# A nanobody against a bacterial DUF1579 domain-containing protein

This site posed a problem of mixed chemistry. Its strands offered valine and leucine side chains that favor burial away from water, while nearby charged groups and loop backbone needed polar partners. A binder had to cover the first without stranding the second.

The target was a bacterial DUF1579 domain-containing protein, possibly a single domain of it: MRHLVFSLAALFAGLTTVAAAQNPPAPTPAPHPAAAAPQAGAKLADYAGTWDTKTMVGPKDSVVATYTLTVSADGKTWTRQFPNRDPIATRVLAFGGDSVVTETGPYQSVLRTGQMVTTWTTGHYHGKTMTGTFEAHYASGDVLKGKISATRR

The starting nanobody (VHH) was: QVQLQESGGGLVQAGGSLRLSCAASGGTDIIGLMGWFRQAPGKEREFVAASDGLADKTYYADSVRGRFTISRDNAKNTVYLEMNSLKPEDTAVYYCAAQLVGTRWGLREENFNFWGQGTQVTVSS

Folding the sequences together gives this model.
């Protein structure tokens, strides 16, 4: 089974996360020299809080699951919790700019009850919102792909 | 609640072809696997084919592999079964079946949450 994020190397202990394939170059010009962009170089602490997250699939963005994502004040502890389940630790694999890549699992799938799944999520935050994509990887080799949408309380 | 409506059954000579359709309607539930089972007189209902629209994969019973083709139109919540090179042994009532996202995934009868009324396929020699 494939475990790798495209383009960005997974990081190890002492891990220097190499951001996957660097952010796509924006077509916009660099920020003006007199005003460094205040959002350049996001910190993990910028994600702090509790996020109400929807998982969506298909061409109509049908909601198939919800969960809360809790990020500690220093940004170092990330926890996913589905309704009526114990919290699951989430690992940050990479971050930079407005983006974060996380891994959660293995855990018992909510989309395929009784199967174990590992989920990779790429999120892009703007203030109190975060949008992105997920890939849910099953031991069978099946991959379910979709979108996420989250709001910070 | 999801409702499934089959169409396309009938009588055909051995070696012939039929196309079955099944449309899902109603309910707010999200369907993952959708496909077909069949039951011949005096036999247990058996898996034929299924399409997983979320994983973009298809599955076939060994007895129909190479002769039957399942396809799916996710926008219409409809699956189609193209049945070619039909044999008298394919004579059965064909049932459409659908499996919800968020349930136990599998290709066994017990994994499917909604069932159609069935459509008769008769293959004469």
């Amino acid at each position: 089974m494939r475990h790798l994020v495209f383009s960005l190397a997974a990081l190890f202990a002492g891990l220097t996360t190499v951001a996957a394939a660097q952010n796509p170059p924006a077509p916009t010009p660099a920020p003006h020299p007199a005003a460094a962009a205040p959002q350049a170089g996001a910190k993990l602490a910028d994600y702090a809080g509790t996020w109400d997250t929807k998982t969506m699939v298909g061409p109509k963005d049908s909601v198939v699951a919800t969960y809360t994502l809790t990020v500690s004040a220093d940004g170092k502890t990330w926890t996913r919790q589905f309704p009526n389940r114990d919290p699951i630790a989430t690992r940050v694999l990479a971050f930079g700019g407005d983006s974060v890549v996380t891994e959660t699992g293995p855990y018992q799938s909510v989309l395929r009850t009784g199967q174990m799944v590992t989920t990779w999520t790429t999120g892009h935050y703007h203030g109190k919102t975060m949008t992105g994509t997920f890939e849910a990887h099953y031991a069978s080799g099946d991959v379910l792909k979709g979108k996420i949408s989250a709001t910070r309380r | 609640q999801v409702q499934l409506q089959e169409s396309g059954g009938g009588l055909v000579q051995a070696g012939g072809s039929l196309r079955l359709s099944c449309a899902a309607s109603g309910g707010t539930d999200i369907i993952g696997l959708m496909g077909w089972f069949r039951q011949a007189p005096g036999k247990e209902r058996e898996f034929v084919a299924a399409s997983d629209g979320l994983a973009d994969k298809t599955y076939y019973a060994d007895s129909v592999r190479g002769r039957f083709t399942i396809s799916r139109d996710n926008a219409k919540n409809t699956v189609y079964l193209e049945m070619n090179s039909l044999k008298p042994e394919d004579t059965a009532v064909y049932y459409c079946a659908a499996q919800l996202v968020g349930t136990r995934w599998g290709l066994r009868e017990e994994n499917f949450n909604f069932w159609g009324q069935g459509t008769q396929v008769t293959v004469s020699s």

Numbering is sequential along each chain and follows no antibody scheme. All structures and changes in binding described here were predicted, and none was measured. Each step was made on the running best and compared with it, and every swap was in the binder.

## CDR1 and the hydrophobic strands

Step 1, I30V, was predicted to be helpful and became the running best. In CDR1, Ile30 had rested against the target's Ser62 and Val64, whereas Val30 kept only Val64. The shorter side chain may have fitted more easily, though the contacts alone did not explain the gain.

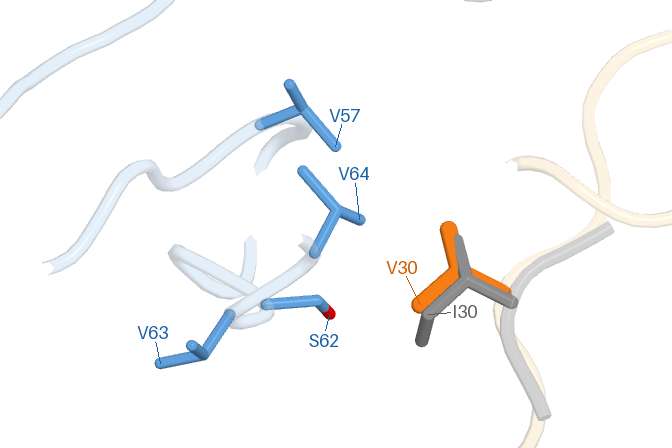
I30V beside target Val57, Ser62, Val63 and Val64, with the old side chain gray, the new one orange and target residues blue. These views use one predicted model apiece and draw its polar contacts as dashes; some don't hold up in repeat predictions, and the text doesn't count them.

Step 2 paired L54I in CDR2 with T103S in CDR3, came out about level in the prediction and was not kept. The pose shifted, and Ile54 retained the leucine's contact with target Val57 while also reaching Leu144. Ser103 preserved the hydrogen bond to target Thr113, which ran between backbones and so needed no particular side chain.

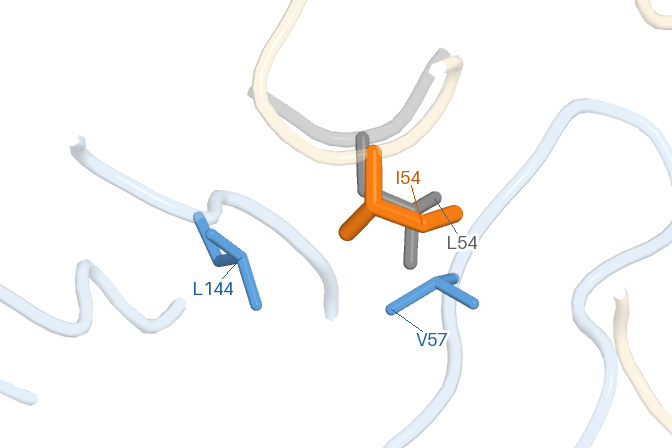
L54I with target Val57 and Leu144, the old binder laid onto the new pose.

## The charged patch and its neighbors

Step 3 combined K57S and W105Y, and the predicted effect was strongly negative. The binder's Lys57, in CDR2, had formed a salt bridge with target Asp142, and its Trp105, in CDR3, had lain against target Arg112. Serine removed the charge and tyrosine shrank the ring. The variant could not be placed reliably and was dropped.

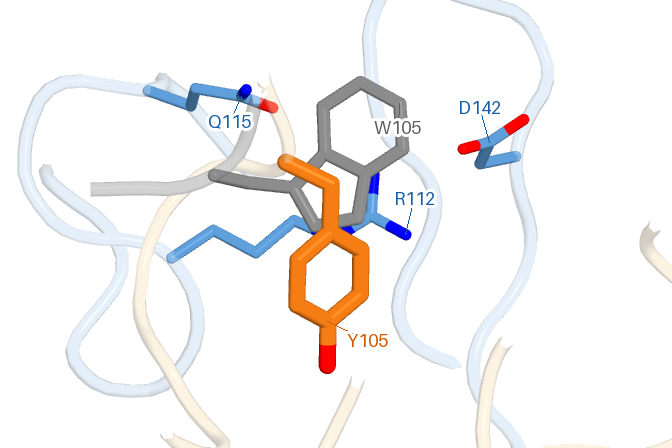
W105Y near target Arg112, Gln115 and Asp142, the variant laid onto the earlier pose.

In step 4, W105Y alone was expected to reduce affinity sharply and was also dropped. No dependable pose emerged, so this swap could account for step 3 by itself. Aromatic rings pack well against arginine, and in this background the smaller ring may have covered too little of target Arg112.

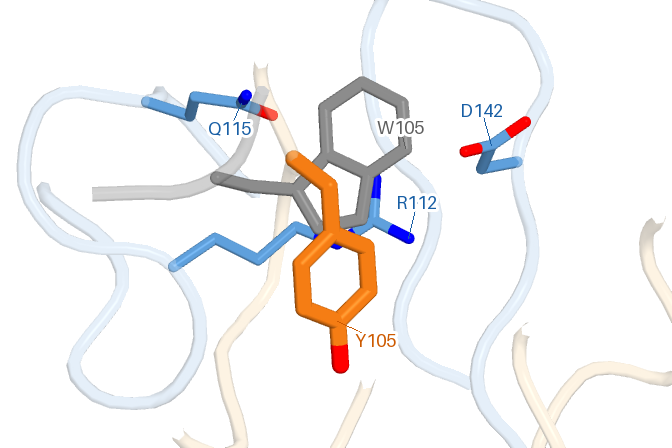
The single swap W105Y, laid onto the earlier pose, with target Arg112, Gln115 and Asp142.

Step 5, V30I with A55I, came out behind in the prediction and was set aside. Ile30 regained target Ser62 alongside Val64. In CDR2, Ala55 had only grazed target Arg112, Val143 and Leu144, while Ile55 pressed against Asp142, Val143 and Leu144 in a shifted pose. Since step 1 was being undone too, the loss could not be pinned on Ile55.

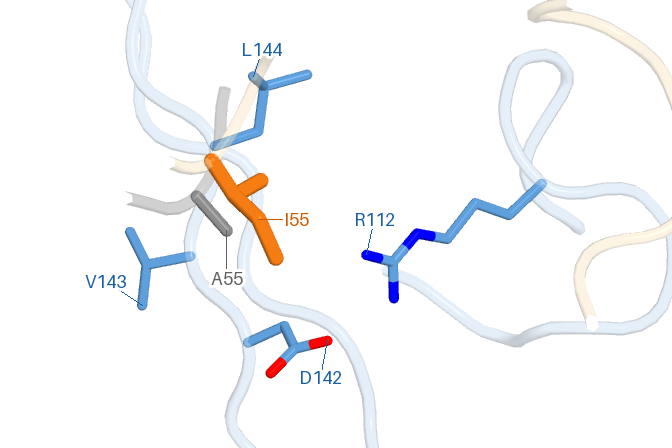
A55I among target Arg112, Asp142, Val143 and Leu144.

Step 6, L54V, left the nanobody far less likely to bind, by the model, and was discarded. The binder's Leu54 had touched target Val57, but with valine the complex had no trustworthy arrangement. Given that isoleucine had been tolerated in step 2, valine was perhaps too short.

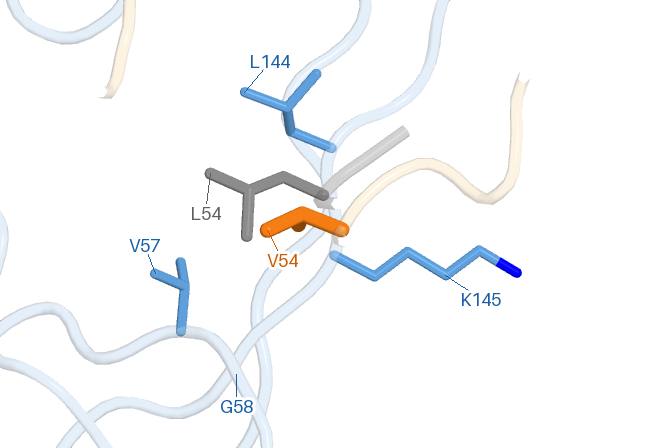
L54V laid onto the earlier pose, near target Val57, Gly58, Leu144 and Lys145.

Step 7 tried L54P, which was predicted to be very harmful and was not kept. Again the leucine's packing on target Val57 gave way to an uncertain pose. Proline also lacks reach, and its ring restricts the backbone, which may have distorted CDR2.

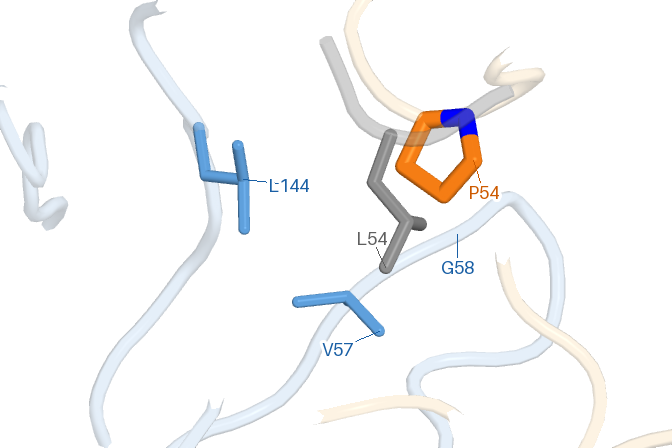
L54P laid onto the earlier pose, near target Val57, Gly58 and Leu144.

## CDR3 and the target's loop

In step 8, K57Q with G102V fell far behind in the prediction and was rejected, with no settled pose. Glutamine could not replace the lysine's charge opposite target Asp142. The binder's Gly102 had hydrogen-bonded through its backbone to target Leu111 and Thr113, a close approach that valine might obstruct. Either swap could have been responsible.

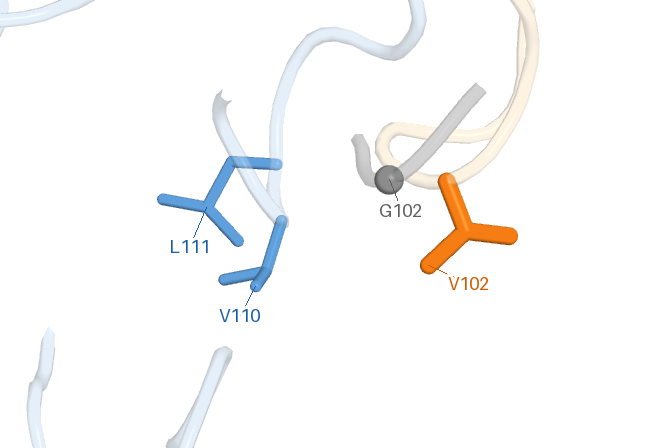
G102V next to target Val110 and Leu111.

Step 9, R104K, was predicted to be harmless but brought no clear gain, so the binder kept Arg104. Both arginine and lysine only brushed target Thr113, suggesting that little depended on which positive side chain sat there.

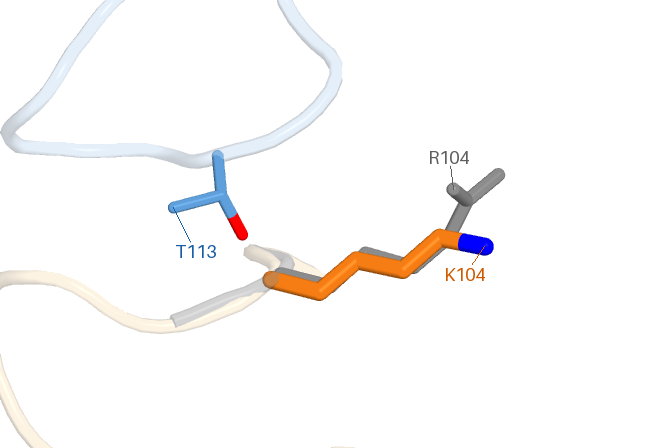
R104K beside target Thr113.

Step 10 brought A55I and W105Y together; the predicted effect was positive, and both entered the running best. Ile55 turned the alanine's glancing contacts into packing on target Asp142 and Leu144, and Tyr105 lay against Arg112 as tryptophan had. The binder's Tyr59 lost its hydrogen bond to Asp142. Because W105Y had been so costly alone, the added bulk at 55 plausibly compensated for the smaller ring.

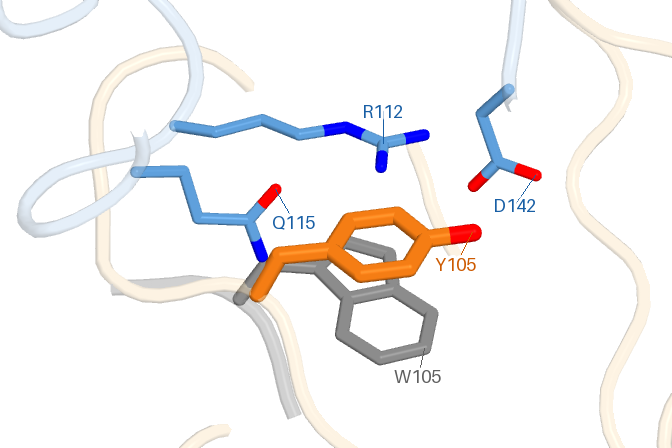
W105Y with target Arg112, Gln115 and Asp142, the old binder laid onto the new pose.

Step 11, V101I, made no clear difference to predicted affinity and was not adopted. Both of these CDR3 side chains nestled against target Val64 and Leu111, so the patch apparently had room for an extra carbon without rewarding it.

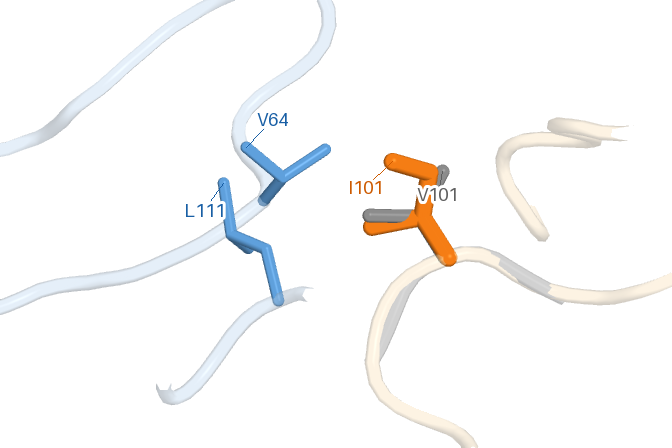
V101I against target Val64 and Leu111.

Step 12, K57E with G102Y, was expected to reduce affinity greatly and was dropped. Glutamate put a like charge where lysine had paired with target Asp142, and tyrosine added bulk where glycine had approached the backbone of Leu111. The pose was unreliable, and the two effects could not be separated.

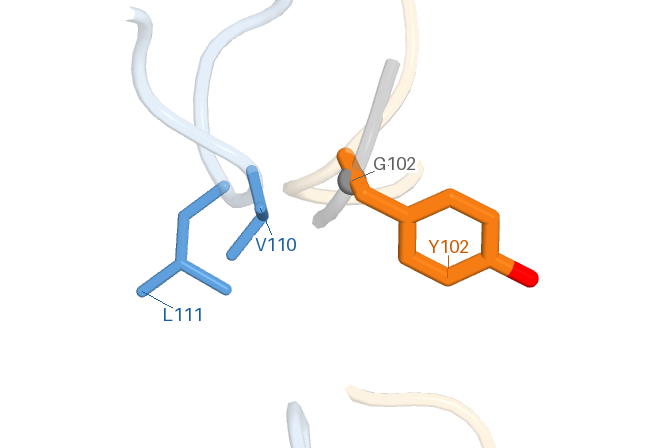
G102Y laid onto the earlier pose, by target Val110 and Leu111.

## CDR2 and the surface around Arg112

With step 13, G53L, the nanobody became more likely to bind, by the model, and the swap was carried forward. Neither glycine nor leucine at this CDR2 position touched the target consistently. In CDR3, however, a backbone hydrogen bond to target Thr113 passed from Gly102 to Arg104. The benefit was probably indirect, perhaps through the shape of the binder's loops.

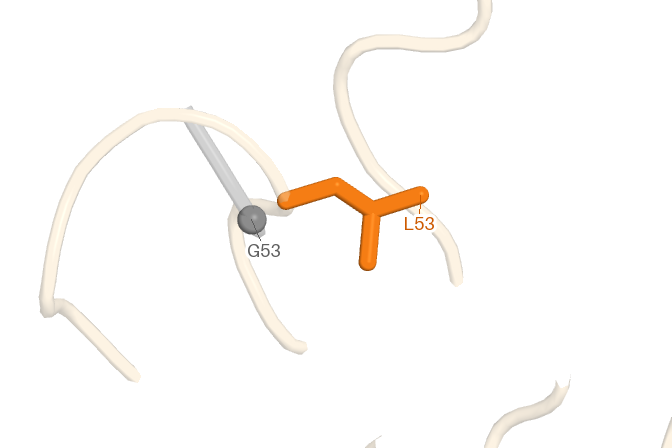
G53L, with no target residue close enough to be drawn.

Step 14, Y105S, was predicted to be severely harmful and was rejected. The binder's Tyr105 had covered target Arg112, and with serine no convincing complex formed in the model. Even with Ile55 present, the position seemed to need a broad side chain.

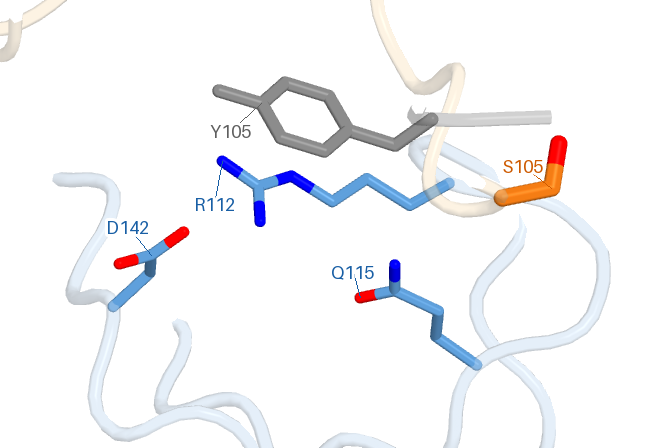
Y105S laid onto the earlier pose, near target Arg112, Gln115 and Asp142.

For step 15, K57H, the predicted effect was heavily negative, and lysine stayed. Histidine is shorter and mostly uncharged at neutral pH, so it probably could not sustain the salt bridge to target Asp142, and the pose became uncertain. Unlike the earlier swaps at this position, this one isolated the lysine's importance.

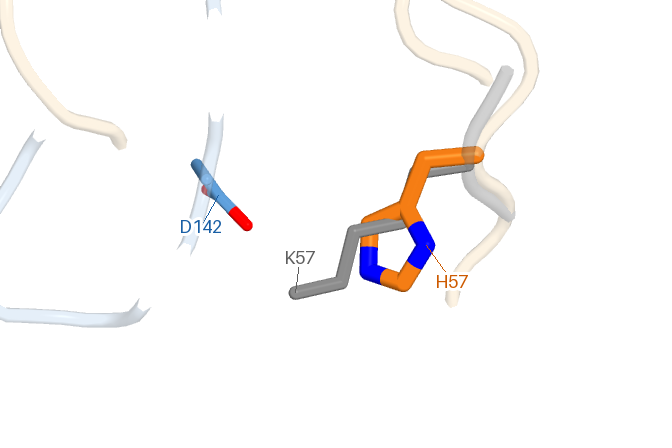
K57H laid onto the earlier pose, opposite target Asp142.

Step 16, I55S, came out far behind in the prediction and was discarded. The binder's Ile55 had packed on target Asp142 and Leu144, whereas the serine variant found no reliable placement. This echoed step 4, where Tyr105 was also accompanied by a small residue at 55.

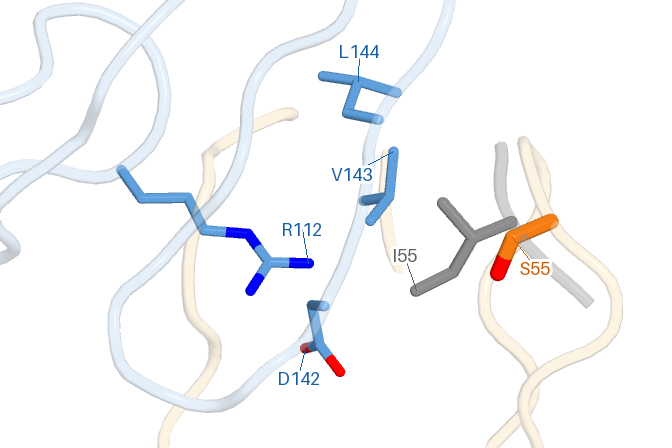
I55S laid onto the earlier pose, near target Arg112, Asp142, Val143 and Leu144.

## The whole interface

The overall best design came from step 13 and carried I30V, G53L, A55I and W105Y. It came out far ahead of the start in the prediction, with a confidently modelled interface.

Its sequence was: QVQLQESGGGLVQAGGSLRLSCAASGGTDVIGLMGWFRQAPGKEREFVAASDLLIDKTYYADSVRGRFTISRDNAKNTVYLEMNSLKPEDTAVYYCAAQLVGTRYGLREENFNFWGQGTQVTVSS

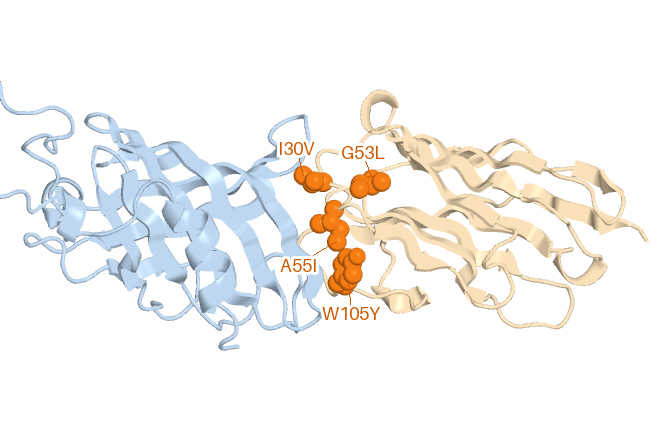
The whole final complex, target pale blue and binder pale orange, with side chains that differ from the start as orange spheres.

The predictions favored hydrophobic side chains of suitable reach on the target's strands: binder Val30 on Ser62 and Val64, Leu54 on Val57 and Leu144, Ile55 on Asp142 and Leu144, and valine or isoleucine at 101 on Val64 and Leu111. Leucine was preferred to glycine at 53, behind the contact surface.

The target's charges were met by binder Lys57 opposite Asp142 and by Asp52, which was never varied, opposite Arg112. That arginine also favored an aromatic residue at binder position 105, with tyrosine doing well only alongside Ile55. The backbone of binder residues 102 to 104 bonded to target Leu111 and Thr113, and conservative swaps at 103 and 104 were tolerated.

The predictions argued against valine or proline at binder position 54, serine at 55 or 105, and replacing Lys57. Keeping Gly102 was the cautious choice, although it was never changed on its own.